The binder, a nanobody, covers a largely nonpolar, methionine-rich surface of a polyketide cyclase/dehydrase, where strands, loops and a helix come together. No experimental measurements enter this account: the structures and the effects on binding are all computational predictions.

Target sequence, possibly one domain of the protein: MALAKVSKEFPVAPDRVWTVLTDPHRFEQWLTVHTKWKELPPAQLSAGATMTEVLSIMGMANTITFTVVDYDAPNTTKFSGTGMAGAQISFTLTVTPQGDNNSLVTIDAEFISQMMVGAIGGAIERASTRELDASLTKLAGLLA

Starting nanobody: EVQLVESGGGLVQAGGSLRLSCVASGISIRGRALAWYRQPPGNERDWVATILAGETFYADSVKGRFTVSRDNAKNTLYLQMNSLEPEDTATYYCWDFNENIWGQGTLVTVSS

Computed backbone of the complex, before any changes:
């Protein structure tokens, strides 16, 4: 199992952060692990919605069909899905207000796969953490 | 049809070397997580080595002796095995993470 959790403060109102953070059509602009959509998601997400995304971590492309398993706008949403070879992947996106014009954005990622033996899990955790940190930096650029 | 076919196994004296090949068809191996496993006689299948995005990972029992590599042009995964010992005797299998597919295996026997 590999776990990555990153956070960043944004000098941006929580509702505005939420709108950009949870817009799947914007993922290509900031989410560095995102490669492309195989099935375009709905413009507005809701619990039970599905989407098929190609992600890349450590240069390895994986096609995952996600289901939105929790959608609590404008606070948090969770996507969960199964990728190739029974790999299980989830992301939780959270916006925590830090006053009217400040927000804390948190991304939690969980990866479960049979391939995570020996030092491989740790390598994926480090790579994922770097990618998600870079992604939050890019997201901050979009919201500036 | 996706297939993995191992070859290169055989009988070798302790201290010797072998190179195993795993030829893939129906898929491109580029960018995939690929692994070698082995099953000693009468035992469960054990992880040996993995190649993932240009990084390689090894079980402690084979570090420094075995090298995994891939040749994308030949669609082939390799396992170079050096300093072989009798405990390395096993059927060696190639595994593709993306398709969750195993080859049929190639037998390596290391004699004392």
């Amino acid at each position: 199992m590999a776990l990555a959790k990153v956070s960043k403060e944004f000098p941006v109102a929580p509702d505005r952060v939420w709108t950009v953070l949870t817009d799947p059509h914007r993922f290509e602009q900031w989410l560095t692990v995102h490669t492309k959509w195989k099935e375009l998601p709905p413009a507005q997400l809701s619990a039970g919605a599905t989407m098929t995304e190609v992600l890349s971590i450590m240069g390895m492309a994986n096609t995952i069909t996600f289901t939105v398993v929790d959608y609590d706008a404008p606070n948090t949403t969770k996507f969960s899905g199964t990728g190739m070879a029974g790999a299980q992947i989830s992301f939780t996106l959270t916006v925590t207000p830090q006053g009217d014009n400040n927000s804390l954005v948190t991304i939690d990622a969980e990866f479960i796969s049979q391939m995570m033996v020996g030092a491989i899990g740790g390598a994926i955790e480090r790579a994922s953490t770097r990618e998600l940190d870079a992604s939050l930096t890019k997201l901050a650029g979009l919201l500036a | 049809e996706v297939q993995l076919v191992e070859s290169g196994g055989g009988l070798v004296q302790a201290g010797g070397s072998l190179r195993l090949s795993c030829v893939a068809s129906g898929i491109s191996i580029r960018g995939r997580a690929l692994a070698w496993y082995r099953q000693p006689p009468g035992n469960e299948r054990d992880w040996v080595a993995t190649i993932l995005a240009g990084e390689t990972f090894y079980a402690d029992s084979v570090k420094g002796r075995f090298t995994v590599s891939r040749d994308n042009a030949k669609n082939t995964l390799y396992l170079q095995m050096n300093s072989l010992e009798p405990e390395d005797t096993a059927t060696y299998y190639c595994w593709d993470f993306n398709e969750n597919i195993w080859g049929q295996g190639t037998l390596v026997t290391v004699s004392s």

Residues are numbered sequentially along each chain, not by an antibody scheme. In the starting model, the binder's CDR1 and CDR2 lie against target M58 and M60, CDR2 and framework W47 meet the target's V117–A123 stretch, and CDR3 reaches target A85, Q114 and M115. Each step modifies the running best, initially this design, and is compared with it.

## Step 1: L52I

L52I reads as a probable gain in predicted affinity. In CDR2, L52 rests against target M58 and M60. Isoleucine keeps both and also reaches target M115, although the binder's A53 loses M58. The two side chains are equally large and nonpolar, so branching nearer the backbone may simply fit these methionines better. L52I is carried forward.

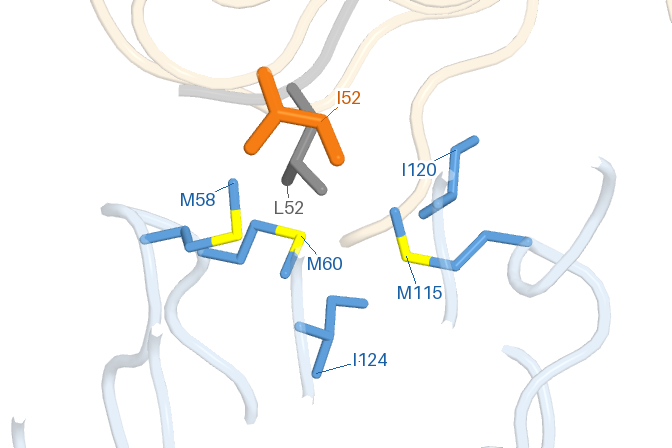
L52I beside target M58, M60 and M115, with the old side chain gray, the new one orange and target residues blue. The close-ups each come from a single predicted structure, whose polar contacts are dashed; the text follows the consensus of the predictions, so the two can differ.

## Step 2: A33M/F97K/N98I

For A33M/F97K/N98I, the predicted change in binding is a large decrease. Beforehand, CDR1 residue A33 lies against target M60, while in CDR3 F97 meets target A85 and M115 and N98 grazes target A61 and M84. The variant cannot be placed reliably, so its contacts are unknown. Putting a charged lysine on a nonpolar patch is plausibly costly, but its effect cannot be separated from the other changes.

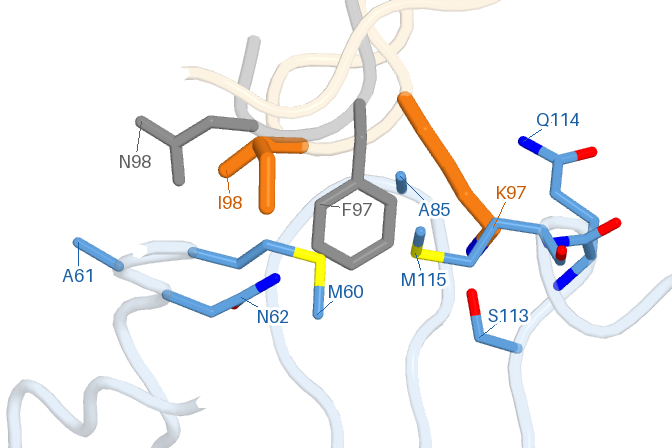
F97K and N98I laid onto the earlier design's pose, near target M60, A61, A85 and M115.

## Step 3: I52F/W95Y/N98Y

With I52F/W95Y/N98Y, predicted binding comes out far weaker than for the running best. I52 sits among the target's methionines, W95 in CDR3 covers target Q114 and M115, and N98 lies at the edge of the site. No dependable complex emerges for the variant. Phenylalanine may crowd the methionines, or tyrosine may cover less than tryptophan does, but neither idea is tested alone.

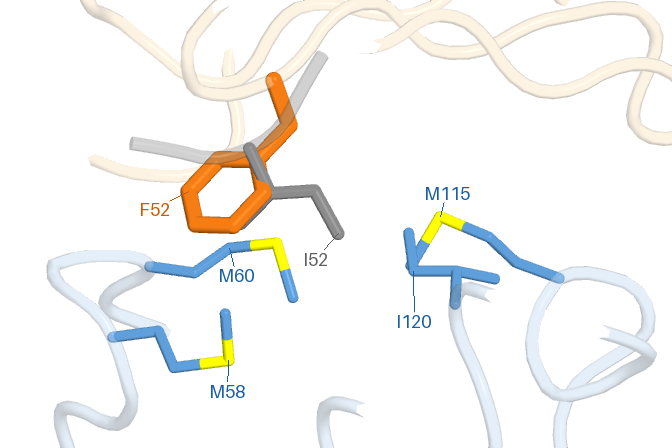
I52F with target M58, M60, M115 and I120.

## Step 4: F57Y

The models point to a large loss of affinity for F57Y. The CDR2 phenylalanine lies against A119, I120 and A123 on the target's helix, and with tyrosine the binder has no well-defined position. Since the only addition is a hydroxyl, this nonpolar face may lack the room or the hydrogen-bonding partner that it needs.

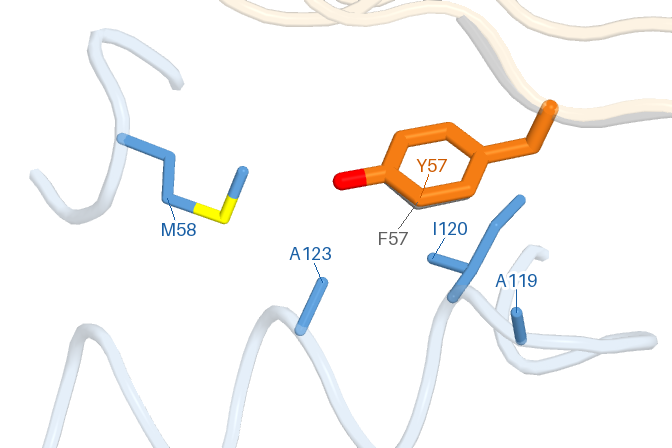
F57Y laid onto the earlier design's pose, beside target A119, I120 and A123.

## Step 5: R32N/L34V/N100D

The computed effect of R32N/L34V/N100D is an increase in binding. In CDR1, R32 has no stable contact and its replacement only brushes target G59, while position 34 makes no lasting contact in either form. In CDR3, N100 rests on target A85; aspartate keeps that contact, adds target M84 and forms a hydrogen bond to the A85 backbone, an interaction for which a carboxylate is well suited.

Elsewhere, the binder's T50 gains target M115, A53 regains M58 and F97 gains M60. In models of this design, N98 also hydrogen-bonds to the backbone of target G59. D100 offers the most direct explanation, but the gain belongs to the set, and all three changes are carried forward.

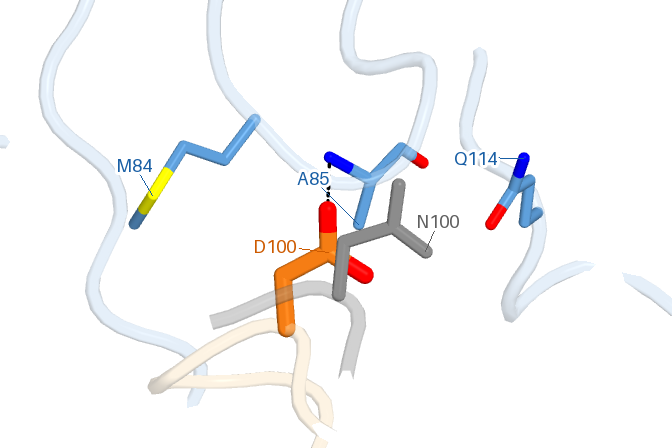
N100D beside target M84, A85 and Q114.

## Step 6: F57K/N98F/D100W

With F57K/N98F/D100W, modelled binding is much weaker than for the running best. The changes remove the ring that lies on the target's helix and the CDR3 side chains that bond to the backbone at target G59 and A85. The variant's placement is too uncertain to show what replaces them, and any of these losses could contribute.

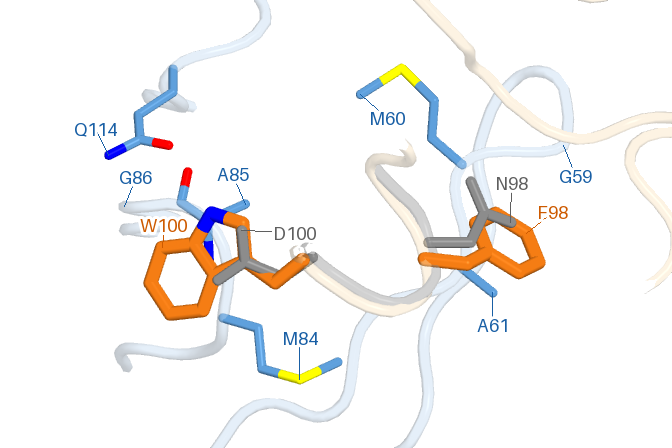
D100W and N98F laid onto the earlier design's pose, near target G59, M84 and A85.

## Step 7: G31Y/N98F/D100W

G31Y/N98F/D100W probably brings a large loss in predicted affinity. G31 in CDR1 only skims target G59, whereas N98 and D100 supply the backbone hydrogen bonds. Again there is no trustworthy complex. Because F57 is intact here, the aromatic pair shared with the previous step becomes a suspect, though G31Y may do harm of its own.

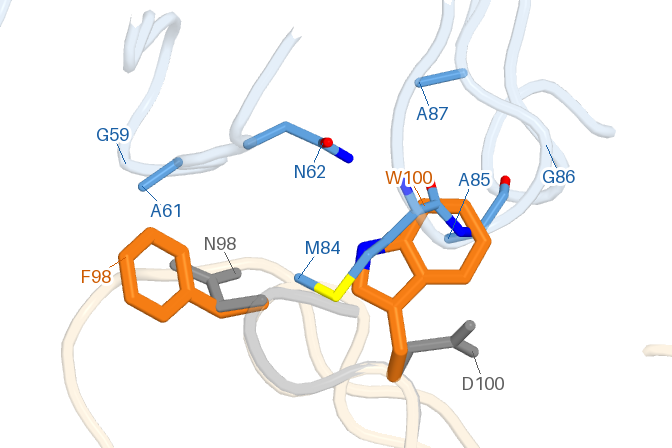
D100W and N98F laid onto the earlier design's pose, among target G59, A61, M84 and A85.

## Step 8: N98L

For N98L, binding is predicted to decrease. Leucine gives up the hydrogen bond to target G59 and leans on target M84 instead. The binder's T50, I52 and A53 also lose M115, M60 and M58, respectively. Leucine is close to asparagine in size, which suggests that the polar group helps hold the binder in register and that a new nonpolar contact does not compensate.

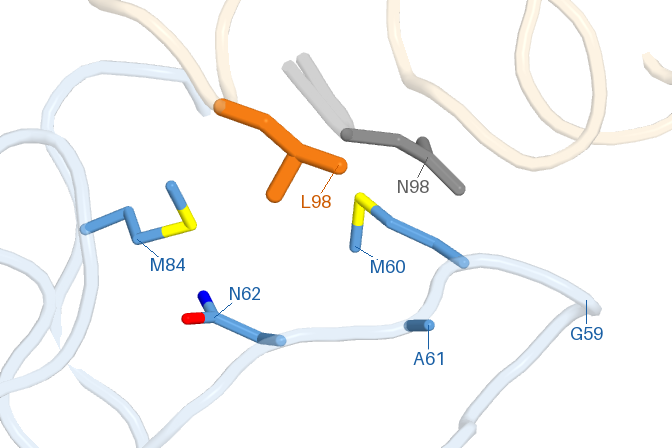
N98L with target G59, A61 and M84.

## Step 9: N32S/F97T/D100L

With N32S/F97T/D100L, computed binding falls far below that of the running best. N32 is marginal, just touching target G59, but F97 spans target M60, A85, S113 and M115, and D100 bonds to A85. The models settle on no credible arrangement. Threonine offers much less surface than phenylalanine, and leucine's side chain cannot hydrogen-bond, so either could be responsible.

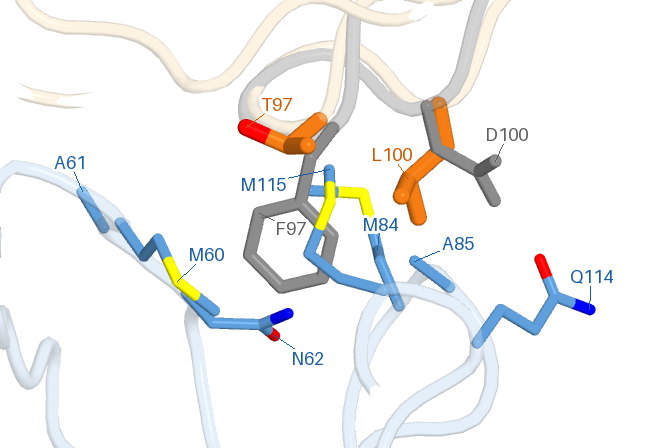
F97T and D100L laid onto the earlier design's pose, near target M60, M84, A85 and M115.

## Step 10: W95I/F97Y/E99Y

W95I/F97Y/E99Y, all in CDR3, reads as a large loss in modelled affinity. W95 covers target A85, Q114 and M115, whereas isoleucine merely grazes Q114. Tyrosine at 97 keeps M115 and picks up Q114 but loses M60, A85 and S113. Position 99 brushes target M84 either way, and the unchanged D100 loses its hydrogen bond. The original aromatic pair seems to seat the whole loop, although the individual effects remain unresolved.

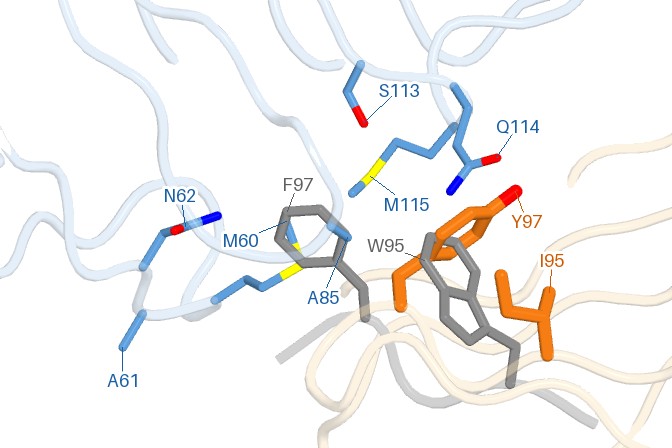
F97Y and W95I with target M60, A85, S113, Q114 and M115.

## Step 11: D100L

The predicted effect of D100L is a large decrease in binding. Leucine stays against target M84 and reaches A61, but leaves A85 and its backbone hydrogen bond. Farther away, the binder's W47 loses target G118, T50 loses M115 and A53 loses M58. Aspartate therefore appears to act as an anchor for the wider interface. This change could by itself account for the result of step 9.

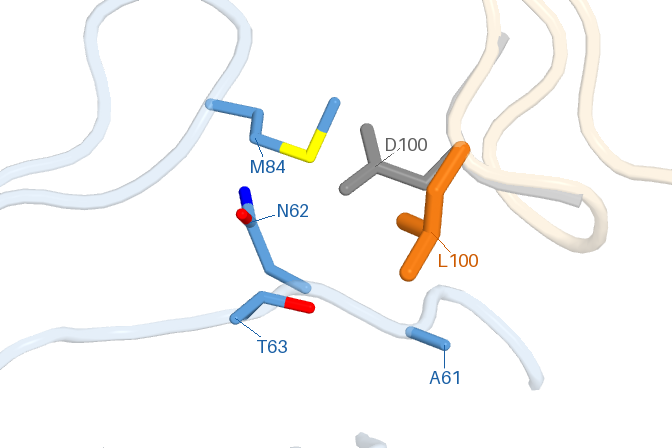
D100L near target A61, N62 and M84, with the old binder laid onto the new pose.

## Step 12: F57M

With F57M, binding is expected to be far weaker than for the running best. Methionine replaces the ring on target A119, I120 and A123, and the complex becomes too uncertain to assign contacts. Nonpolar character alone is apparently insufficient; the helix may need a flat, rigid partner.

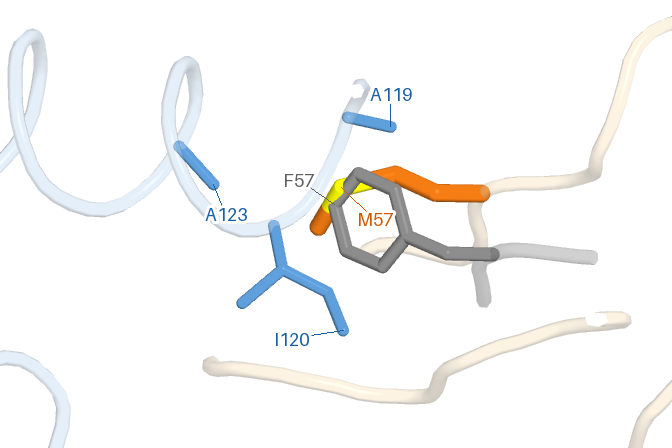
F57M beside target A119, I120 and A123.

## Step 13: I52L/E55N/D100T

The likely result of I52L/E55N/D100T is a large drop in predicted affinity. In the running best, I52 meets target M58 and M60, E55 in CDR2 just reaches target A123, and D100 bonds to A85. The variant has no convincing placement. It undoes the change of step 1 and substitutes a neutral, branched residue for aspartate; both may matter, and the role of E55N is unknown.

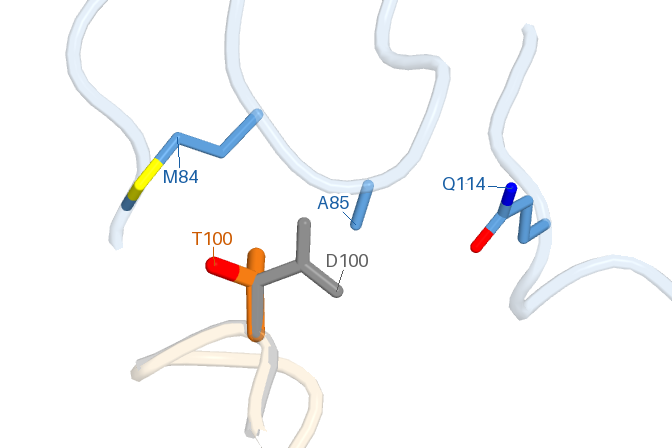
D100T laid onto the earlier design's pose, near target M84, A85 and Q114.

## Step 14: I52V

For I52V, no real change in binding is predicted. Valine, like isoleucine, rests on target M58 and M60. Both branch at the beta carbon, so that shape may matter more than isoleucine's extra carbon. The running best keeps I52.

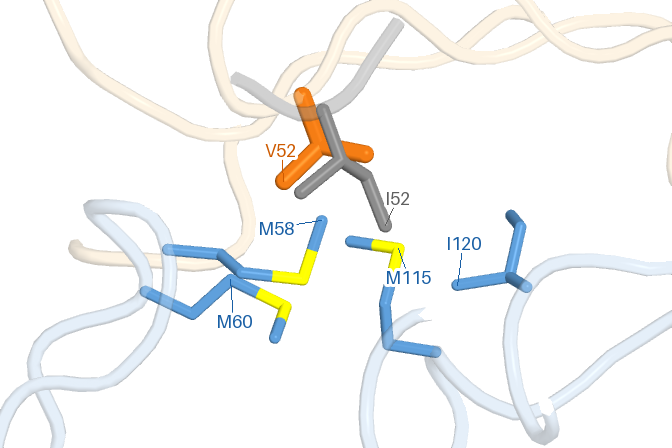
I52V with target M58, M60 and M115.

## Step 15: F57G

With F57G, predicted binding comes out far weaker than for the running best. Glycine leaves no side chain to cover target A119, I120 and A123, and no reliable complex results. Lost packing is the simplest inference, perhaps compounded by a more flexible CDR2.

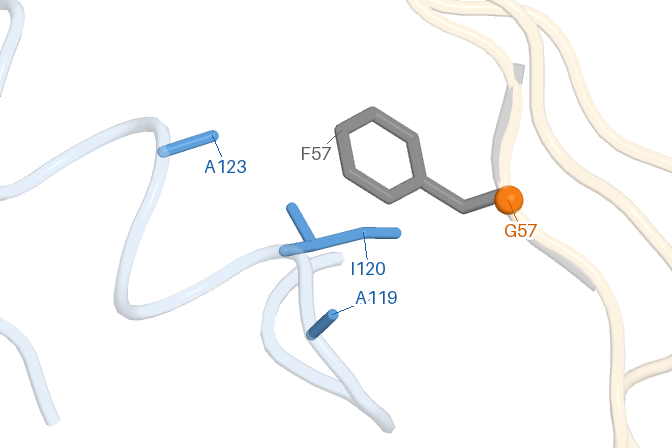
F57G laid onto the earlier design's pose, beside target A119, I120 and A123.

## What the target asks of a binder

The best design overall carries R32N/L34V/L52I/N100D. It is predicted to bind far better than the starting nanobody, with moderate confidence in the modelled interface.

Final sequence: EVQLVESGGGLVQAGGSLRLSCVASGISIRGNAVAWYRQPPGNERDWVATIIAGETFYADSVKGRFTVSRDNAKNTLYLQMNSLEPEDTATYYCWDFNEDIWGQGTLVTVSS

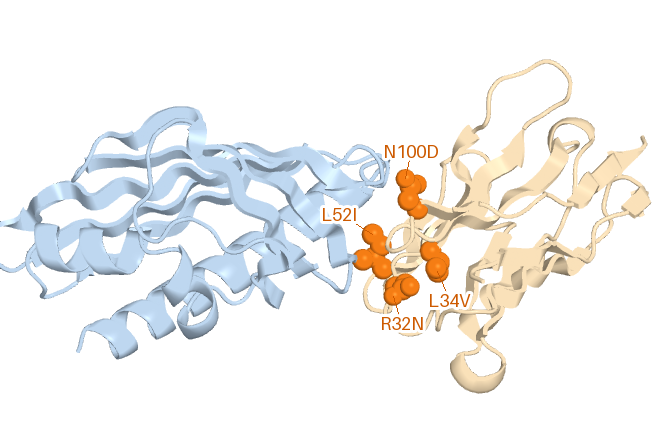
The final complex, with the target pale blue, the binder pale orange and the side chains that differ from the start as orange spheres.

The predictions favor a closely fitted nonpolar interface, held by hydrogen bonds to the target's backbone. Against the helix at target A119, I120 and A123, they favor phenylalanine at binder position 57. Against target M58 and M60, they favor isoleucine or valine at 52. The binder's W47, T50 and A53 add packing but are never varied. W95 and F97 cover the region around target A85 and M115 and seem worth keeping, though they are changed only in combinations.

In CDR3, the models prefer asparagine at 98 and aspartate at 100, bonding to target G59 and A85. They argue against replacing F57, even with tyrosine, and against trading these polar anchors for leucine or, less certainly, aromatic residues, however nonpolar the surrounding surface looks.